The binder covered a broad surface of archemetzincin, a protein from a Spirochaetota bacterium. That surface included an exposed strand, a histidine-rich pocket beside it, and loops bearing aromatic side chains. All the structures and binding effects that follow were calculated, and none was measured.

Target sequence: MLWLKSALTDTLNCDVSLRDSISLPSEWYNSARGQYCGVDFLRALEHIPRKDYGPILGVADVNCYACGLNFVFGLADPYTGVALVALPRLRQSFYGLAEDEELFRQRALKEAVHELGHTLGLGHCTDTLCVMHFSNMLNDTDRKSANYCELCKRKIGVK

The starting design was an 87-residue minibinder: NEEEEIEEAMETVQRLREKRRRLRELGLEPVFAHGGAQPNPEEEEELSEDAQELFAARRFLYARGRRPEDIPGLLSPEELEALRRQQ

Structure prediction before any mutation:
Amino acid sequence: MLWLKSALTDTLNCDVSLRDSISLPSEWYNSARGQYCGVDFLRALEHIPRKDYGPILGVADVNCYACGLNFVFGLADPYTGVALVALPRLRQSFYGLAEDEELFRQRALKEAVHELGHTLGLGHCTDTLCVMHFSNMLNDTDRKSANYCELCKRKIGVK
Amino acid sequence: NEEEEIEEAMETVQRLREKRRRLRELGLEPVFAHGGAQPNPEEEEELSEDAQELFAARRFLYARGRRPEDIPGLLSPEELEALRRQQ
Repeated sequence: MLWLKSALTDTLNCDVSLRDSISLPSEWYNSARGQYCGVDFLRALEHIPRKDYGPILGVADVNCYACGLNFVFGLADPYTGVALVALPRLRQSFYGLAEDEELFRQRALKEAVHELGHTLGLGHCTDTLCVMHFSNMLNDTDRKSANYCELCKRKIGVK
Repeated sequence: NEEEEIEEAMETVQRLREKRRRLRELGLEPVFAHGGAQPNPEEEEELSEDAQELFAARRFLYARGRRPEDIPGLLSPEELEALRRQQ
């Protein structure tokens, strides 16, 4: 995860700290789906102590579902300032294709910035090139940039 | 005046955290979900409005030296104790 820390630092121009890994309880796994419940991750993250209002991002290398959806790329709880990125579906190998590490890293960065944007007060954006544009599938993610558009930047007070 | 604005911002944070608590008691999860099917526009708009209001209040409070532990009732006793152990 050092590469994601560096990429987030550069993209958001902010300090990023890595925290120790947490255990993955078997109770969060739904065997009928073959997936973990993403909401359980957010519930665990919200109790991690913070001295400020800064967000906490969980990065999980397990396939997740939530909120009646068959899968999610990520989740964000704006009330508690916690978010989650689920990595497996961002990889080419998940779909039986040859792995592409650079594409995977770009997708992970975009998903992380997207979920953190929700913790900063952003909703989804209609600009298909904005990182806050809703992605139904990875083609949408691959099309957009890792950056907030000018309208979204104004909403969170970024130049 | 600024003291009144600080109190209003604290009340906003408290109110929205209570709203979240009540929604979860009703079995709802007030979170943004990304991927799969497009979210319901009305539910997303309400969530986005709360998120914006909460971010603005937190940003205002932080700029004035007010931290999460300074907001009455926001942190549990367990969370306060965990925060103290972090130095």

A short binder strand, including Phe32 and His34, paired with the target's backbone at Phe73, Gly74 and Ala76. The binder's first two helices surrounded target Tyr79, while the end of the second helix and the following loop met target Tyr53. At each step, a script made substitutions in the best design so far, and the variant was compared with that design.

## Step 1: The strand and loops

With F32R, G36A and R66L, the binder was predicted to bind more weakly. Arg32 kept the strand's hydrogen bond to target Ala76 and still lay against His118, but lost the phenyl ring's packing on Pro78 and Gly123. In the loops, Ala36 reached target Phe71 and Leu66 retained the backbone bond to Tyr53. A flexible, charged chain may have filled the site less well than a flat ring, though the substitutions were not tested separately.

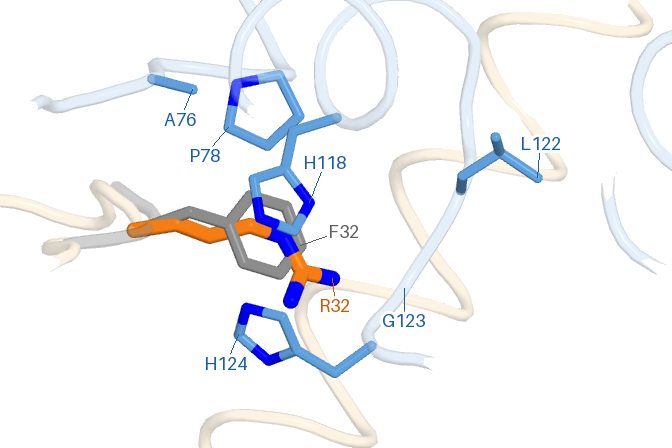
F32R near target Pro78, His118 and Gly123, with the old side chain in gray, the new one in orange and target residues in blue. In every panel, a dashed line is a polar contact in that particular model; a bond that most other predictions lack is treated as absent in the text.

## Step 2: The strand and second helix

The calculation strongly disfavored F32M, E44M and A51K. It found no reliable bound arrangement, so the new contacts were unknown. The changes removed the ring at position 32 and Glu44's hydrogen bond to target His124. They also put a long, charged chain where Ala51 had fitted against target Pro78 and Gly121. Any of these could have contributed.

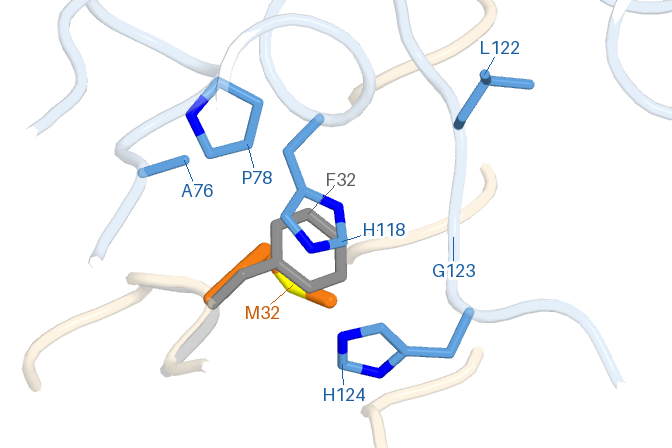
F32M, shown with target Ala76, Pro78, His118 and His124.

## Step 3: Positions 35 and 44

G35Y and E44S underperformed in silico. Where glycine had only grazed the target, Tyr35 rested on its Leu69, Val72 and Phe134. The short Ser44, however, gave up the hydrogen bond to target His124, and binder Arg20 lost its salt bridge to Glu46. The added packing apparently did not offset the costs.

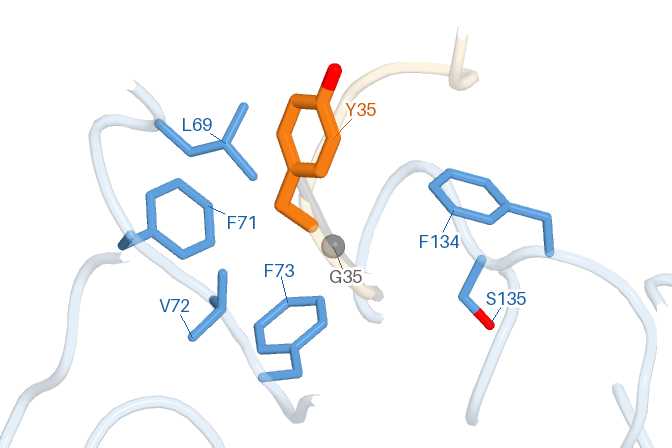
G35Y beside target Leu69, Val72 and Phe134.

## Step 4: Positions 38 and 79

Q38Y and E79D left predicted binding about the same. Tyr38 lay on target Phe134 as glutamine had. In the third helix, Asp79 kept the hydrogen bond to target His47 and also packed against it, while binder Ala82 lost contact with Pro49. Both replacements seemed to do the jobs of the originals.

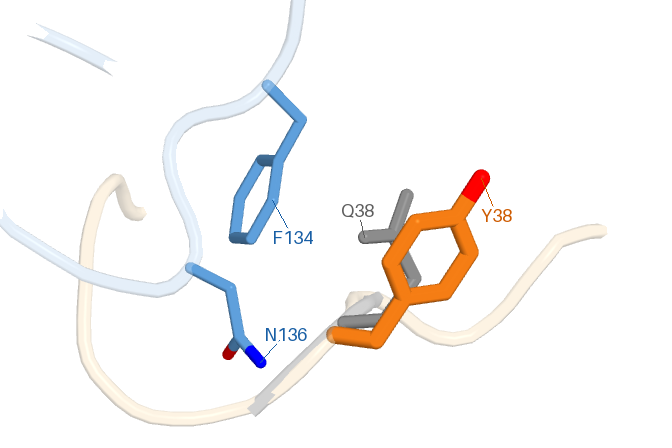
Q38Y with target Phe134 and Asn136.

## Step 5: Along two helices

K19W and Y62R were expected to reduce affinity. Trp19 packed against target Tyr79, which lysine had scarcely reached, and Arg62 kept tyrosine's contact with target Tyr53 but not Asp52. Nearby, binder Arg20 lost its hold on target Glu46 and Thr80. The bulky indole may have disturbed its neighbor.

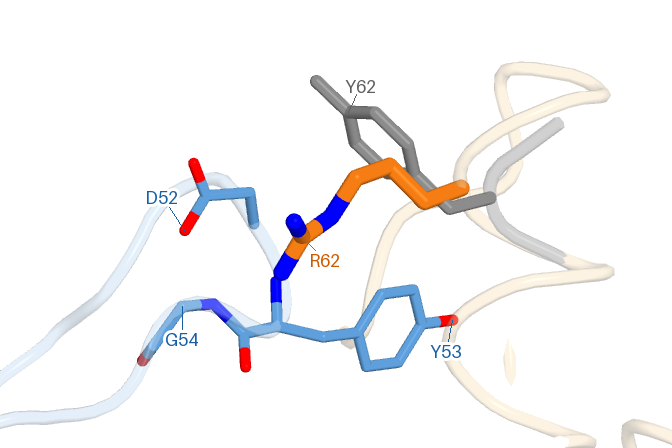
Y62R beside target Asp52 and Tyr53.

## Step 6: Positions 37 and 62

The pair A37K and Y62S was predicted to improve binding, and both were carried forward in the new best design so far. The contacts did not explain the gain. Lys37, like alanine, only brushed target Leu69, Phe134 and Asn136. Ser62 touched target Tyr53 but not Asp52, and binder Arg24 lost its salt bridge to Glu46. Since Arg62 had also let go of Asp52, that loss alone seemed unlikely to explain the previous step.

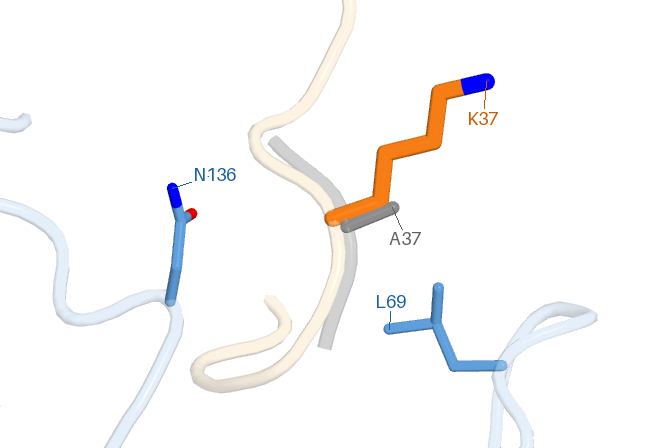
A37K near target Leu69 and Asn136.

## Step 7: The loop and second helix

G35E, E44D and F55V were predicted to impair binding. Glu35 added packing on target Leu69 and Val72, and Asp44 preserved the bond to His124. Val55 kept target Leu120 but lost the reach to Gly121 and Ile156 that phenylalanine had provided. Binder His34 also shifted toward target Phe73, losing packing on His114 and Ser135. Reduced hydrophobic coverage was one plausible cause, as was the loss of glycine's flexibility at position 35.

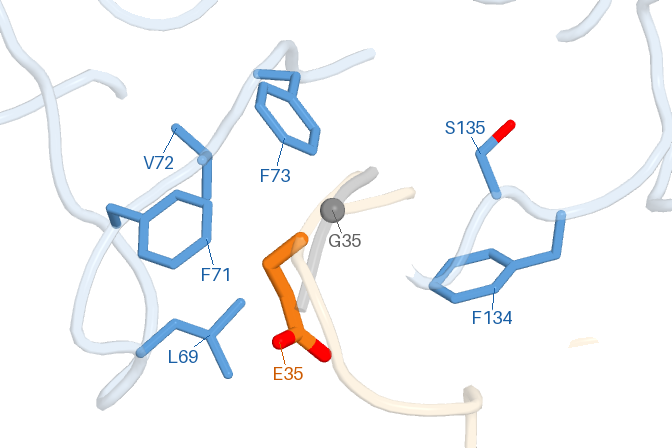
G35E with target Leu69, Val72 and Phe134.

## Step 8: Positions 16, 33 and 36

L16D, A33G and G36A gave a design predicted to bind far more weakly. Asp16 placed a charge against target Tyr79 where leucine had offered a nonpolar surface, and binder Arg17 lost contact with that ring. Gly33, like alanine, made only glancing contacts, but glycine tends to destabilize strands. Ala36 moved the loop's backbone bond from target Asn136 to Phe71. New hydrogen bonds from the second helix to target Gly121 and Gly123 evidently did not compensate.

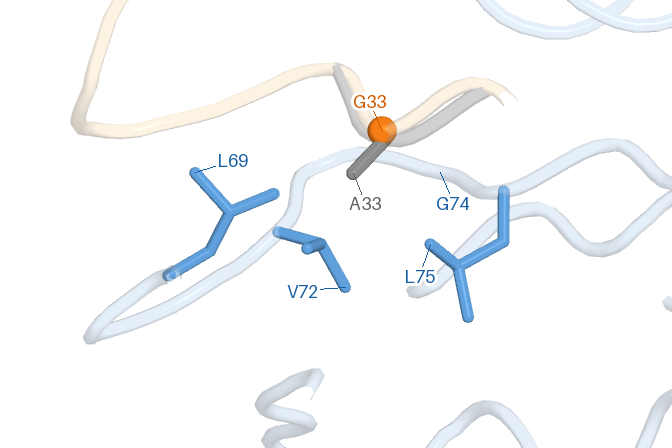
A33G beside target Leu69, Val72, Gly74 and Leu75.

## Step 9: Positions 30, 50 and 59

P30M, D50Y and R59F underperformed badly in silico, yielding no trustworthy model of the complex. Previously, Pro30 had rested on target Tyr79, Asp50 had hydrogen-bonded to it, and Arg59 had bonded to the backbone of target Ile156. Trading a rigid proline and these polar partners for bulky, largely nonpolar groups may have spoiled the fit.

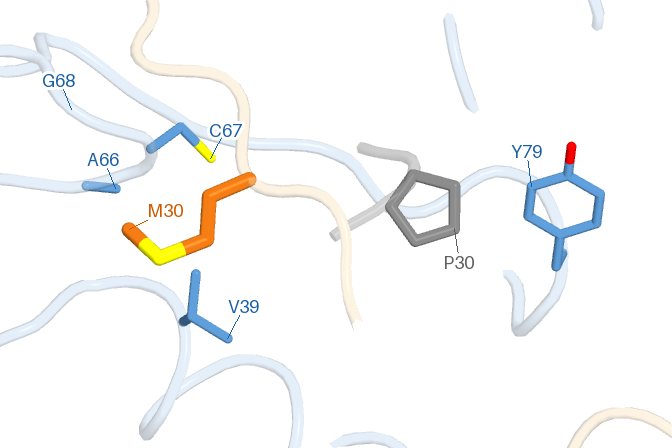
P30M near target Val39, Cys67 and Tyr79, with the variant laid onto the earlier design's pose.

## Step 10: Within the loop

The calculation was essentially indifferent to G36S and Q38P. Ser36 exchanged glycine's backbone bond to target Asn136 for bonds to Asn70 and Phe71. Pro38 largely withdrew from target Phe134, while binder Lys37 settled on Leu69. The loop appeared able to trade one set of contacts for another.

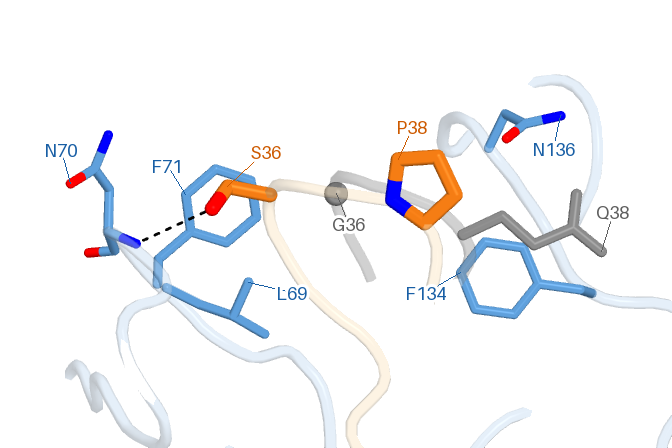
G36S and Q38P with target Leu69, Asn70, Phe71, Phe134 and Asn136.

## Step 11: Positions 34, 51 and 58

H34L, A51W and R58W were expected to reduce affinity sharply. Leu34 kept histidine's strand pairing and packing, but could not reproduce its hydrogen bonds to target Glu111 and Ser135. Trp58 stayed on target Tyr53 but lost arginine's bonds to the backbone of Pro78 and Tyr79. Trp51 touched target Tyr79 instead of Gly121, and binder Arg20 lost its bridge to Glu46. The result suggested that nonpolar bulk was a poor replacement for well-placed hydrogen bonds.

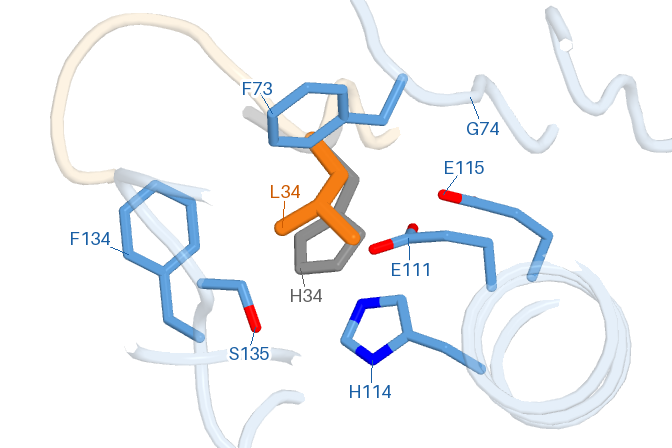
H34L among target Phe73, Gly74, Glu111, His114, Phe134 and Ser135.

## Step 12: The first helix and strand

R20A, A33P and H34D were heavily disfavored by the calculation. The binder shifted, and none of the new residues held a stable contact. Ala20 could not form arginine's salt bridges to target Glu46 and Asp77. Pro33 probably distorted the strand, and Asp34 would have faced a like charge at target Glu111 had it stayed in histidine's place.

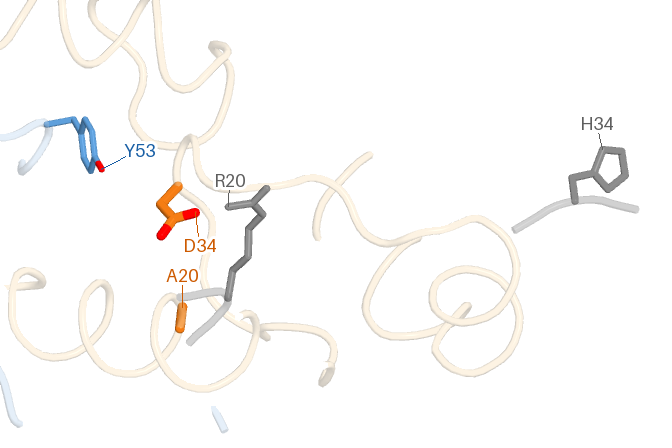
H34D and R20A, with target Tyr53 drawn and the old binder laid onto the new pose.

## Step 13: Positions 24, 33 and 58

With R24F, A33Q and R58E, the design was predicted to bind much more weakly. The binder moved again, with Gln33 only skimming target Leu69. Phe24 removed a like-charge pairing with target Arg43 but found no lasting partner. Nor did Glu58, whose carboxylate could not donate the hydrogen bonds that arginine had offered the target backbone at Pro78 and Tyr79.

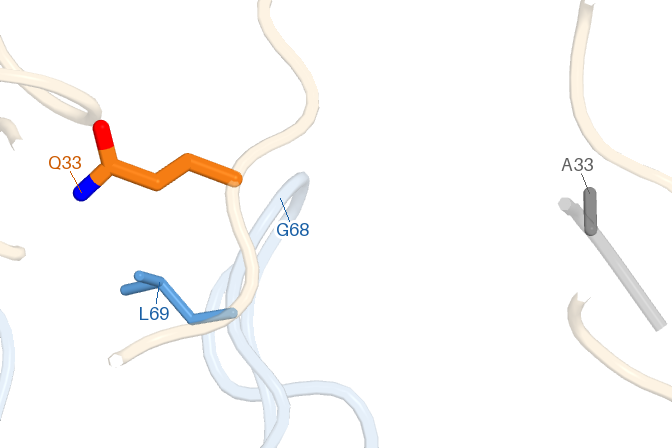
A33Q near target Gly68 and Leu69, with the old binder laid onto the new pose.

## Step 14: Loop side chains

Predicted affinity hardly changed with E29Q, Q38L and R66K. Gln29 gave up the salt bridge to target Arg43, but kept Val39 and added Cys67, while binder Arg24 regained its bridge to Glu46. Leu38 still covered target Phe134. Lys66 retained the bond to target Tyr53, as might be expected of a bond made through the binder's backbone.

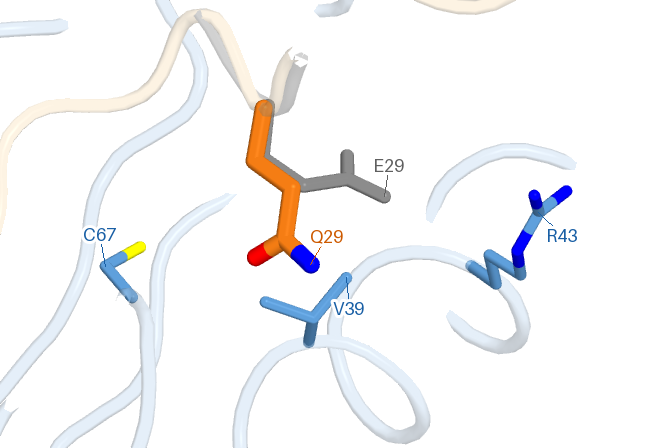
E29Q beside target Val39, Arg43 and Cys67.

## Step 15: Positions 38, 52 and 66

Q38P, Q52A and R66V outperformed the best design so far in silico, and all were kept. Pro38 again eased away from target Phe134 as Lys37 met Leu69, and binder Gly36 lost its bond to Asn136. Ala52, like glutamine, hardly reached target Gly121, and Val66 preserved the backbone bond to Tyr53. These contacts offered no clear explanation. Proline may have stiffened the loop and alanine steadied the helix, but Q38P had brought no gain when paired with G36S.

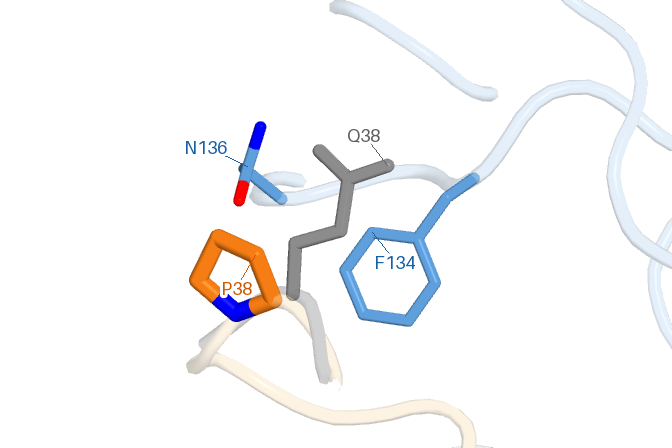
Q38P next to target Phe134 and Asn136.

## What the predictions favored

The best design overall carried A37K, Q38P, Q52A, Y62S and R66V. It was predicted to bind more tightly than the starting design, with a confidently modelled interface.

Final sequence: NEEEEIEEAMETVQRLREKRRRLRELGLEPVFAHGGKPPNPEEEEELSEDAAELFAARRFLSARGVRPEDIPGLLSPEELEALRRQQ

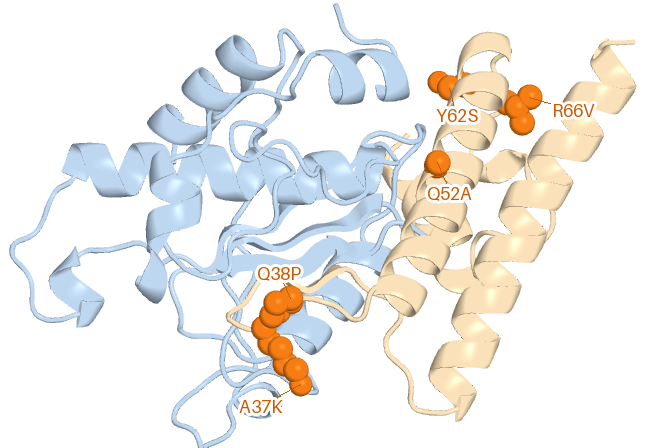
The final complex, with the target in pale blue, the binder in pale orange and side chains that differ from the start as orange spheres.

Because substitutions always came in groups, lessons about single positions remained inferences. The predictions favored an intact binder strand, with aromatic Phe32 against target Pro78 and His118, small Ala33, and His34 hydrogen-bonding to target Glu111 and Ser135. Around target Tyr79, they favored nonpolar Leu16 and Pro30, hydrogen-bonding Asp50 and a small residue at position 51. They also favored Arg20 facing target Glu46 and Asp77, Arg58 and Arg59 bonding to the target backbone, an acid at position 44 for target His124, and a large hydrophobe at position 55 over target Leu120 and Ile156.

There was more freedom at binder positions 37, 38, 52, 62 and 66, where contacts were light, ran through the backbone or survived a change in size. The calculations disfavored variants that replaced Gly35, disrupted the strand, put charge in snug nonpolar sites or exchanged the central hydrogen-bonding side chains for bulk.